# Nanobody mutations against a DUF2188 protein

The target was a DUF2188 domain-containing protein from Actinomycetota. Its site comprised a strand, the loops at either end, and one face of a helix with polar and aromatic side chains.

Target sequence: MTAAPNRYVVDVRRDGGWVVAIVDPSGRDASLRACRDETEALTYASTVRQHIFWLSEEKLREYYRLPEPGREA

Starting nanobody: QVQLVESGGGLVQPGGSLRLSCAASGFTSPIEFMAWFRQAPGKEREGVSWLEVGNGATTYVDSVKDRFTISRHNANNTVYLQMNMLKPEDTAIYYCAALELIILRGSIRNKYYWGQGTQVTVSS

Structure prediction before any mutation:
């Protein structure tokens, strides 16, 4: 049995720079944040992962002003 | 195969103590965080405590601060939750959770795992 977990994912990307994506349960990028360097990206990502742990999906969307997840598949 | 196994739950009187254990196994990548959640009947789940494996930093929800302590043995992936001064409001199923970091070419992603839970009941 599993509790109703927050299904959002944080992805730290190196693509010409440092970008942190908050990915919704449908697999779409719900937020993209460009960071100045690796330290900023890893710190922000760690903070978001902690919030995903503490917050429901609804509260996470409210906190980060995320759109409703895609309905794809 | 990843497993999280909780133990240590039970029935206890108000003011009592319990120690929960969570044994984690089967991970092939680093565990960044280990944590405890709880869910009472008819309520949303609530995060209880969070431990960063690398630096040992801990975080607690305000309602359990100074009563609950999360800790970890250095030699294994077993995390504990010492619960003191228990109140009826602490009655819930307690779940262990772990965050595995998946390091891929060009990205770092998270994957969460949850155990089956252990019941804690605080009642006279």
């Amino acid at each position: 049995m599993t509790a109703a977990p927050n299904r959002y994912v944080v992805d730290v990307r190196r693509d010409g720079g440092w970008v942190v994506a908050i990915v919704d349960p449908s697999g779409r990028d719900a937020s993209l944040r460009a960071c100045r360097d690796e330290t900023e990206a890893l710190t922000y990502a760690s903070t978001v992962r902690q919030h995903i742990f503490w917050l429901s999906e609804e509260k996470l969307r409210e906190y980060y002003r995320l759109p409703e997840p895609g309905r794809e598949a | 195969q990843v497993q999280l196994v909780e133990s240590g739950g039970g029935l206890v009187q108000p003011g009592g103590s319990l120690r929960l254990s969570c044994a984690a196994s089967g991970f092939t990548s680093p565990i960044e965080f280990m944590a405890w959640f709880r869910q009472a009947p008819g309520k949303e789940r609530e995060g209880v405590s969070w431990l960063e494996v690398g630096n040992g930093a801990t975080t607690y929800v305000d309602s359990v601060k100074d009563r609950f302590t999360i800790s970890r043995h250095n030699a294994n992936n077993t995390v504990y939750l010492q619960m003191n001064m228990l109140k009826p409001e602490d009655t819930a199923i307690y779940y262990c959770a772990a965050l595995e970091l998946i390091i891929l070419r060009g990205s770092i992603r998270n994957k969460y795992y949850w155990g089956q839970g252990t019941q804690v009941t605080v009642s006279s």

All structures and binding effects described here came from computation, not measurement. Numbering runs sequentially along each chain, without an antibody scheme. Each step mutated the working design, meaning the best nanobody so far, and was compared with it.

## CDR3 and the target's strand

Step 1 introduced glycine in place of Ser29 and glutamate in place of both Arg109 and Asn110, and the predicted verdict was impaired binding. Ser29 had no steady contact, but Arg109 had formed a salt bridge with target Asp11, and Asn110 a hydrogen bond to the backbone of target Val10. The variant had no reliable pose. Repulsion from Asp11 was plausible, though untested on its own.

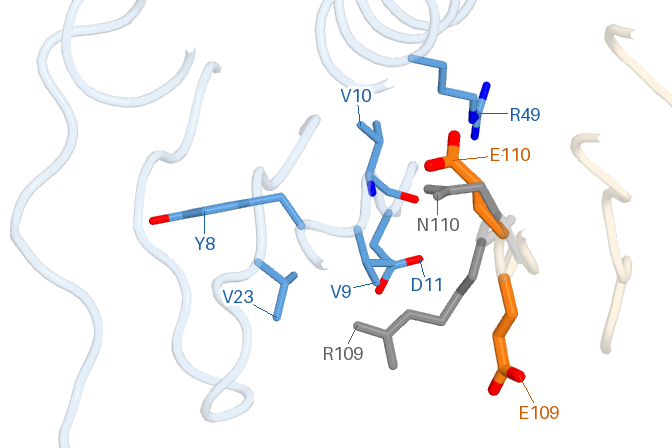
Glutamates 109 and 110 overlaid on the earlier pose near target Val10, Asp11 and Arg49, with old side chains gray, new ones orange and target residues blue. Here and below, any dashes link polar atoms that lie close in one sampled model; a bond that most other predictions lack is treated as absent in the text.

In step 2, incorporating tyrosine in place of Leu101 reduced predicted affinity. This CDR3 leucine had rested against Arg49 on the target's helix. An arginine's hydrocarbon stem offers a narrow packing surface, which may have suited leucine better than a rigid ring, but the new complex was too uncertain to tell.

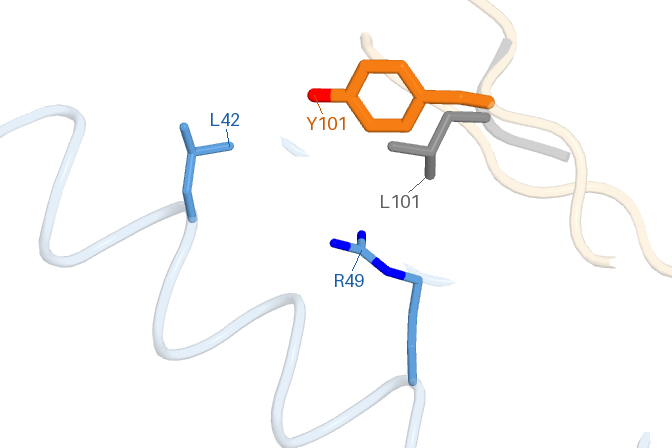
Tyrosine in place of Leu101, with target Leu42 and Arg49.

The step 3 binder, bearing proline in place of Leu101, aspartate in place of Ser107 and lysine in place of Arg109, underperformed the working design in the prediction. Lysine kept the positive charge, but the aspartate added a negative one where serine had grazed target Asp11. Proline also restricts a loop's backbone. With no dependable structure, these possible causes could not be separated.

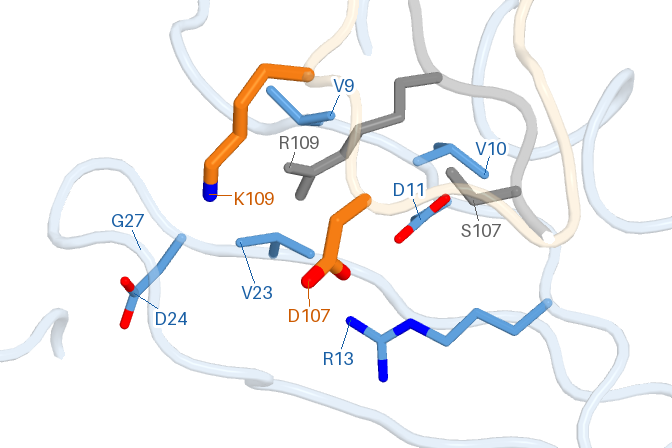
Lys109 and Asp107 overlaid on the earlier pose near target Val9, Asp11 and Arg13.

With leucine in place of Ala97 and tryptophan in place of both Ile108 and Asn110, the modelled hold loosened in step 4. Ala97 had only brushed target Phe53, while Ile108 had paired backbone to backbone with target Val12. Every replacement added bulk, so crowding may explain why no clear binding mode emerged.

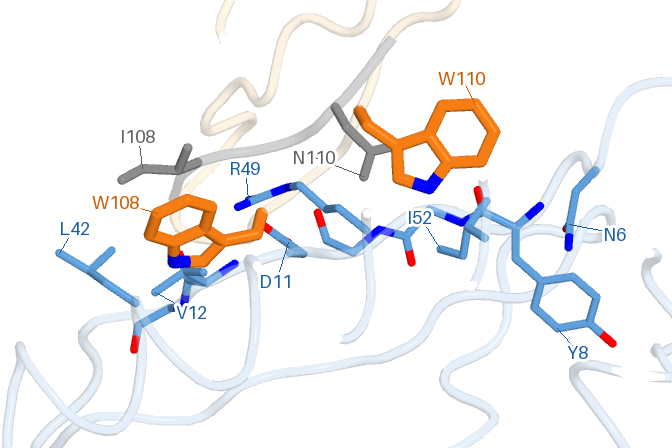
Tryptophans 108 and 110 overlaid on the earlier pose near target Val10, Val12 and Arg49.

Next to the working design, the step 5 variant, with asparagine in place of Ile108, was predicted to bind worse. Its placement was uncertain, although asparagine can in principle make the same backbone hydrogen bond to target Val12. Isoleucine favors an extended backbone, so its side chain may have helped hold CDR3 in shape for pairing.

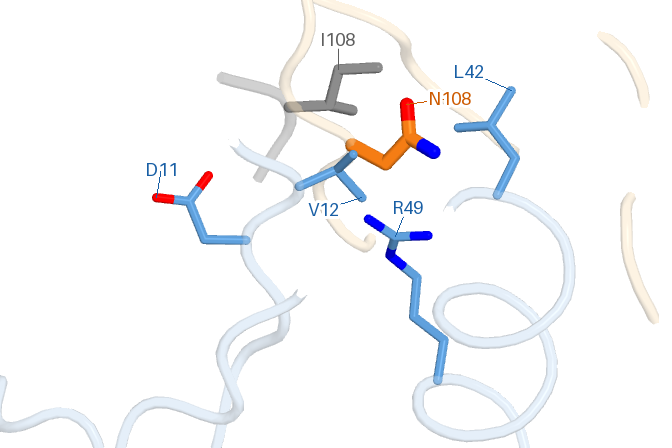
Asparagine in place of Ile108, with target Val12, Leu42 and Arg49.

Step 6 put valine in place of Ala35, leucine in place of Glu52 and tyrosine in place of Ile108, and the variant was expected to bind less avidly. Ala35 had sat against target Phe53, and Glu52 had skimmed target Gln50. No trustworthy pose resulted. Extra bulk beside Phe53 or at the strand pairing could have been responsible.

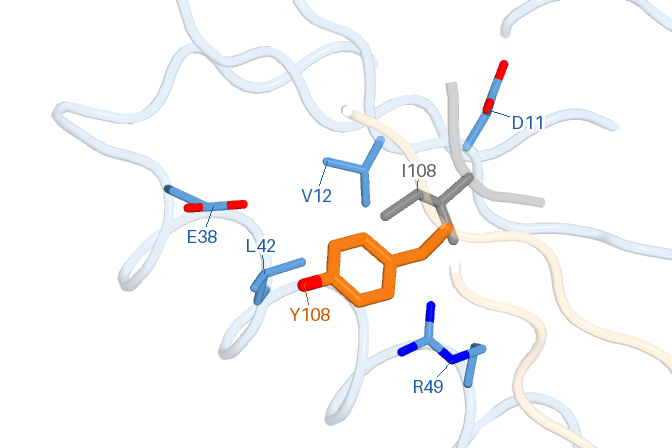
Tyrosine in place of Ile108, with target Val12, Glu38 and Leu42.

When step 7 introduced alanine in place of Ile108, glutamate in place of Arg109 and phenylalanine in place of Tyr112, the computed verdict was impairment. Tyr112 had hydrogen-bonded to the backbone of target Arg49 and packed against target Ile52. The variant, whose pose was unresolved, lacked that tyrosine's hydroxyl and again reversed the charge facing target Asp11.

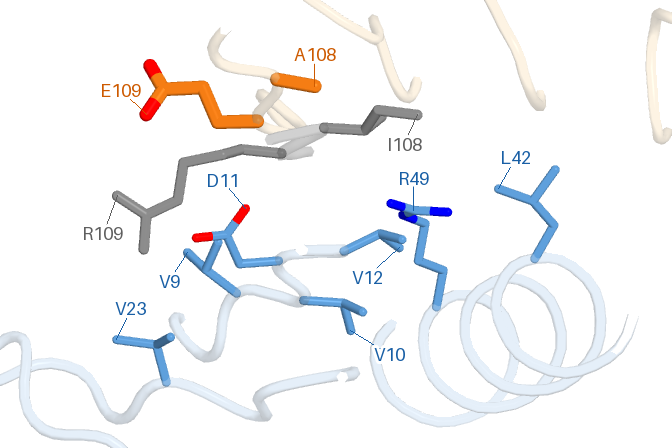
Ala108 and Glu109 overlaid on the earlier pose near target Asp11 and Val12.

Incorporating serine in place of Trp50, arginine in place of Leu101 and serine in place of Ile108 lowered predicted affinity in step 8. Trp50, in CDR2, had covered target Gln50, Phe53 and Trp54, a surface serine is too small to span. Arginine also brought a like charge toward target Arg49. Either might have hurt, as might losing Ile108, but no credible complex was available to check.

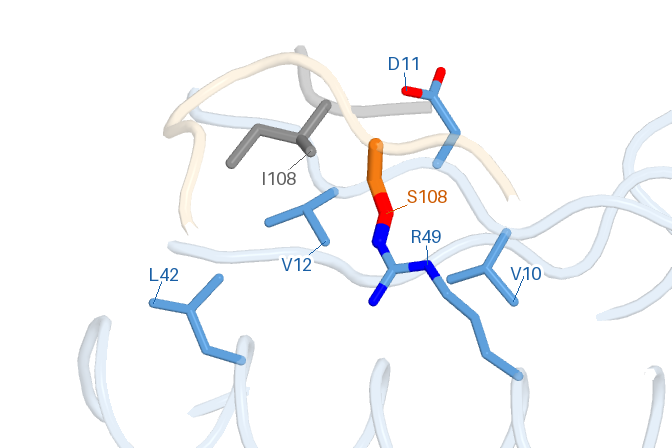
Serine in place of Ile108, with target Val10, Val12 and Leu42.

In step 9, the binder bearing tyrosine in place of Arg109 fell short of the working design in the model. Arginine had packed against target Val9 and Asp11 while forming its salt bridge. Tyrosine could not be placed with confidence. Since it can pack but has no positive charge, this single mutation suggested that the ion pair mattered here.

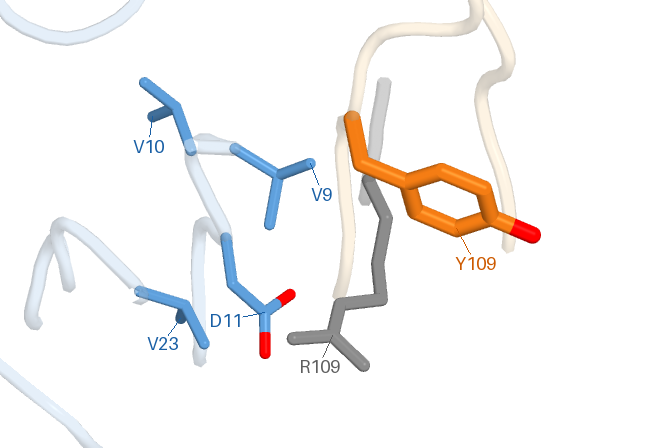
Tyrosine in place of Arg109, with target Val9, Asp11 and Val23.

## The helix face and neighboring strand

With arginine in place of Ala97, tyrosine in place of Leu99 and phenylalanine in place of Tyr112, the predicted hold weakened in step 10. Leu99 had packed against target Arg49, and Tyr112 had bonded to its backbone. No firm pose emerged. Crowding near the helix, the added charge and the missing hydroxyl were all possible causes.

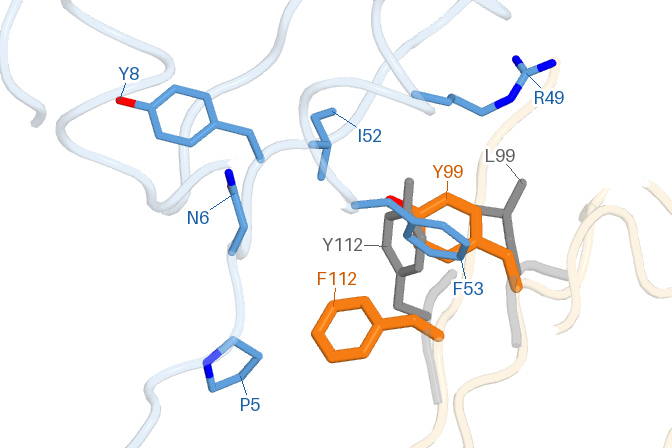
Phe112 and Tyr99 with target Arg49, Ile52 and Phe53.

Compared with the working design, the step 11 variant, with tyrosine in place of Phe33, was predicted to bind better. This CDR1 phenylalanine had made no steady contact, whereas tyrosine hydrogen-bonded to target Gln50 and packed against it and target Phe53. A ring with a polar tip seemed to suit this mixed surface, even though Thr59 lost its contact with target Trp54 and Tyr112 its bond to target Arg49. Tyr33 was carried forward.

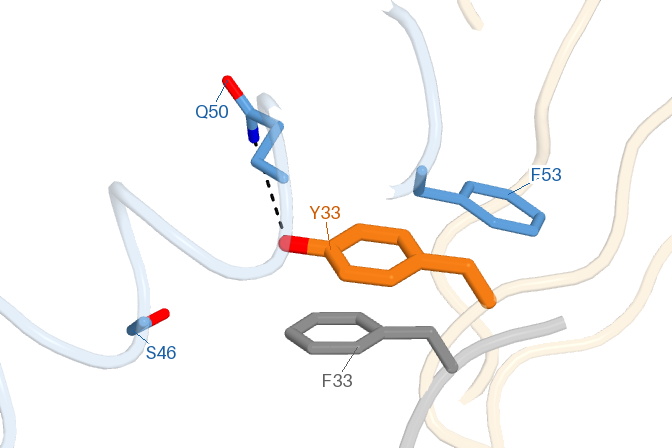
Tyrosine in place of Phe33, with target Ser46, Gln50 and Phe53.

Step 12 put glutamine in place of Asn110, giving a variant expected to bind less avidly. Asparagine had been hydrogen-bonding to the backbone of target Tyr8 and Val10 and packing against target Val9 and Arg49. Glutamine carries the same amide on a longer arm, which may not have fitted between strand and helix, though its pose was too doubtful to confirm this.

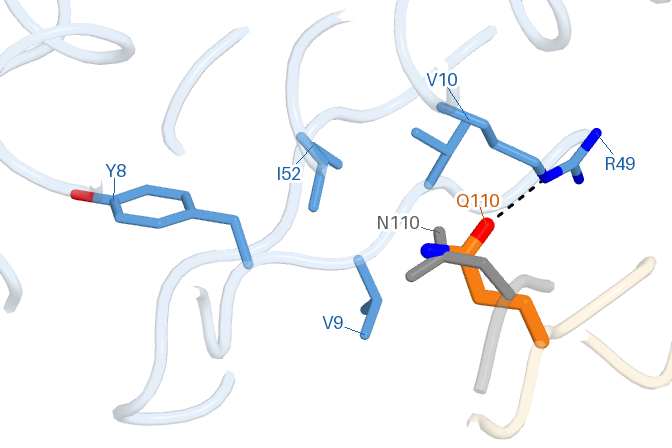
Glutamine in place of Asn110, with target Tyr8, Val9, Val10 and Arg49.

Once step 13 introduced phenylalanine in place of Leu99, leucine in place of Ile108 and serine in place of Asn110, the forecast was impaired binding. Leu99 had been touching target Arg49 and Phe53, Ile108 had packed against target Val12, and Asn110 had bonded to the strand. The hydrophobic swaps changed shape and serine shortened the reach, but the ill-defined complex singled out none of them.

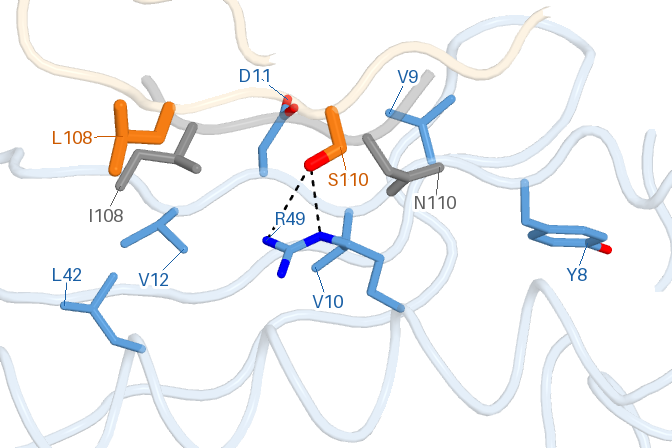
Ser110 and Leu108 with target Val10, Val12 and Arg49.

## The loop beyond the strand, and the wider interface

Incorporating tyrosine in place of Gly106 boosted predicted affinity in step 14. Glycine had been only loosely in touch with target Val12, Arg13 and Arg14. Tyrosine packed against target Asp15 and formed a backbone hydrogen bond with Arg14. That arginine also gained bonds from the backbones of Leu104 and Arg105 and packing from Ile108, while Arg109 no longer sat near the like charge of target Arg13. Replacing a flexible glycine probably steadied the CDR3 tip, and Tyr106 joined the working design.

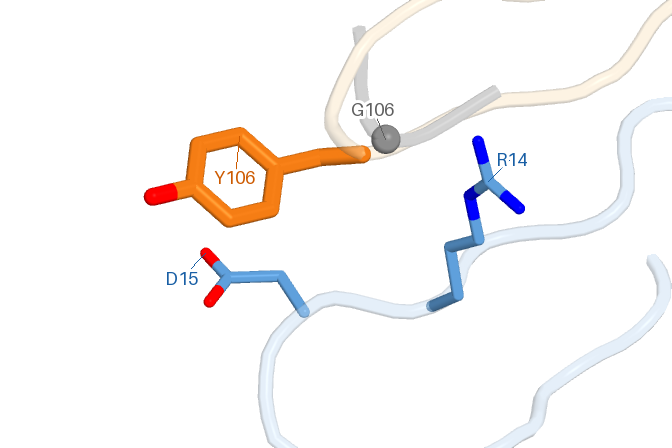
Tyrosine in place of Gly106, with target Arg14 and Asp15.

The step 15 binder, bearing tryptophan in place of Ala35, serine in place of Trp50 and tyrosine in place of Leu99, was predicted to underperform the working design by a wide margin. Ala35 and Leu99 had both contacted target Phe53, and Trp50 had lain against target Gln50. Adding rings beside Phe53 while removing one nearby may have spoiled the fit to the helix, and no convincing pose remained.

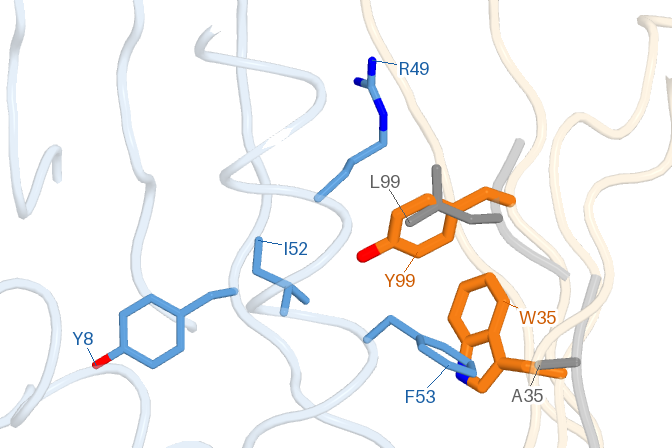
Tyr99 and Trp35 with target Arg49, Ile52 and Phe53.

With phenylalanine in place of both Tyr33 and the binder's Val53, and valine in place of Ile108, the computed hold loosened sharply in step 16. Phe33 still touched target Phe53 but lost target Gln50, and binder position 53 made no steady contact either way. Val108 kept the backbone bond to target Val12 but no longer packed against it or target Arg14. Leu104 and Arg105 lost their bonds to Arg14, Leu99 left target Phe53, and Arg109 again approached target Arg13. The damage appeared to be spread across both patches.

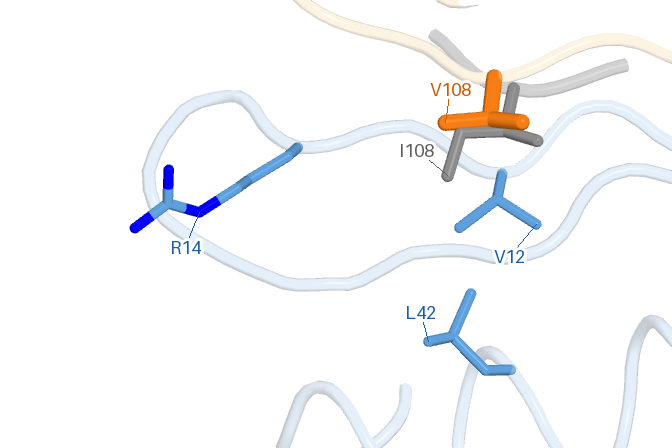
Valine in place of Ile108, with target Val12, Arg14 and Leu42.

Beside the working design, the step 17 variant, with asparagine in place of Tyr33, tryptophan in place of Ile108 and tyrosine in place of Arg109, bound far worse in the prediction. It gave up the ring against target Gln50 and Phe53, the isoleucine against target Val12 and Arg14, and the charge paired with target Asp11. Its pose was unreliable, so each mutation's share stayed unknown.

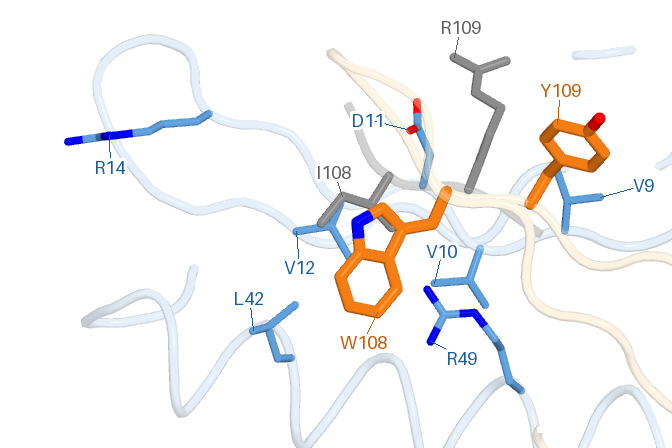
Trp108 and Tyr109 with target Asp11, Val12 and Arg14.

Step 18 put glycine in place of Ser29, asparagine in place of Glu52 and serine in place of Asn110, and the variant was expected to bind far more avidly. Positions 29 and 52 made no steady contact before or after, and Ser110 only grazed target Val9, Val10 and Arg49, giving up asparagine's hydrogen bond. Elsewhere, Glu32 gained packing against target Ser46, framework Arg45 bonded to the backbone of target Phe53, and Thr59 regained target Trp54. Tyr33 lost target Gln50, and Ala97 lost target Phe53.

These shifts suggested a reseating on the helix, but did not readily explain so large a gain or show which mutation caused it. Ser110 had also appeared in step 13, with different companions and the opposite result. All three mutations were kept.

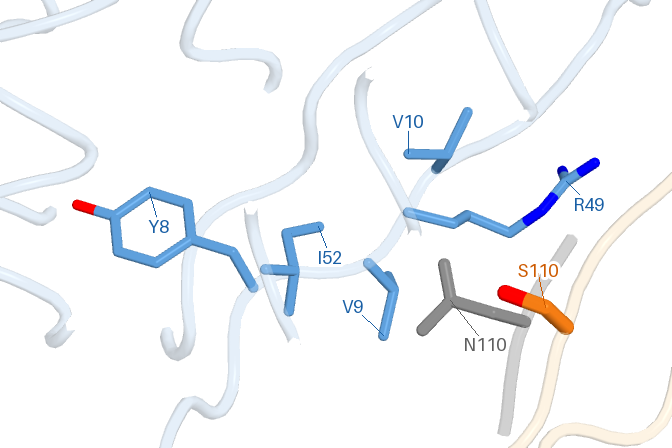
Serine in place of Asn110, with target Val9, Val10 and Arg49.

## The whole interface

The step 18 design was the best overall, with a confidently modelled interface and far better predicted binding than the start. It carried Gly29, Tyr33, Asn52, Tyr106 and Ser110.

Final nanobody: QVQLVESGGGLVQPGGSLRLSCAASGFTGPIEYMAWFRQAPGKEREGVSWLNVGNGATTYVDSVKDRFTISRHNANNTVYLQMNMLKPEDTAIYYCAALELIILRYSIRSKYYWGQGTQVTVSS

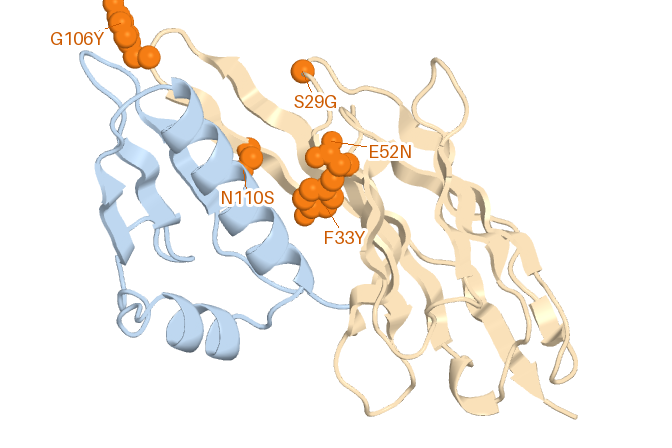
The final complex, with the target pale blue, the binder pale orange and side chains differing from the start as orange spheres.

On the target's helix, the predictions favored aromatic and compact hydrophobic side chains around Phe53 and Trp54, supplied by binder Tyr33, Ala35, Trp50, Thr59 and Tyr112. Target Arg49 took an acidic partner, Glu32, and aliphatic packing from Leu99. Framework Arg45, Tyr95 and Trp114 lay against the target's N-terminal tail.

Along the strand and following loop, the predictions favored backbone hydrogen bonds to target Val12 and Arg14, supported by isoleucine at binder position 108 and tyrosine at 106. They also favored keeping Leu101 and Arg109, although neither made a steady contact in the final model. Position 110 accepted asparagine or, in the right company, serine.

The clearest things to avoid, each predicted to weaken binding on its own, were tyrosine at 101 or 109, asparagine at 108 and glutamine at 110. Every variant that replaced Ile108 lost ground. So did those that enlarged positions 35, 97 or 99, removed Trp50 or put an acid near target Asp11, although that evidence came only from combined mutations.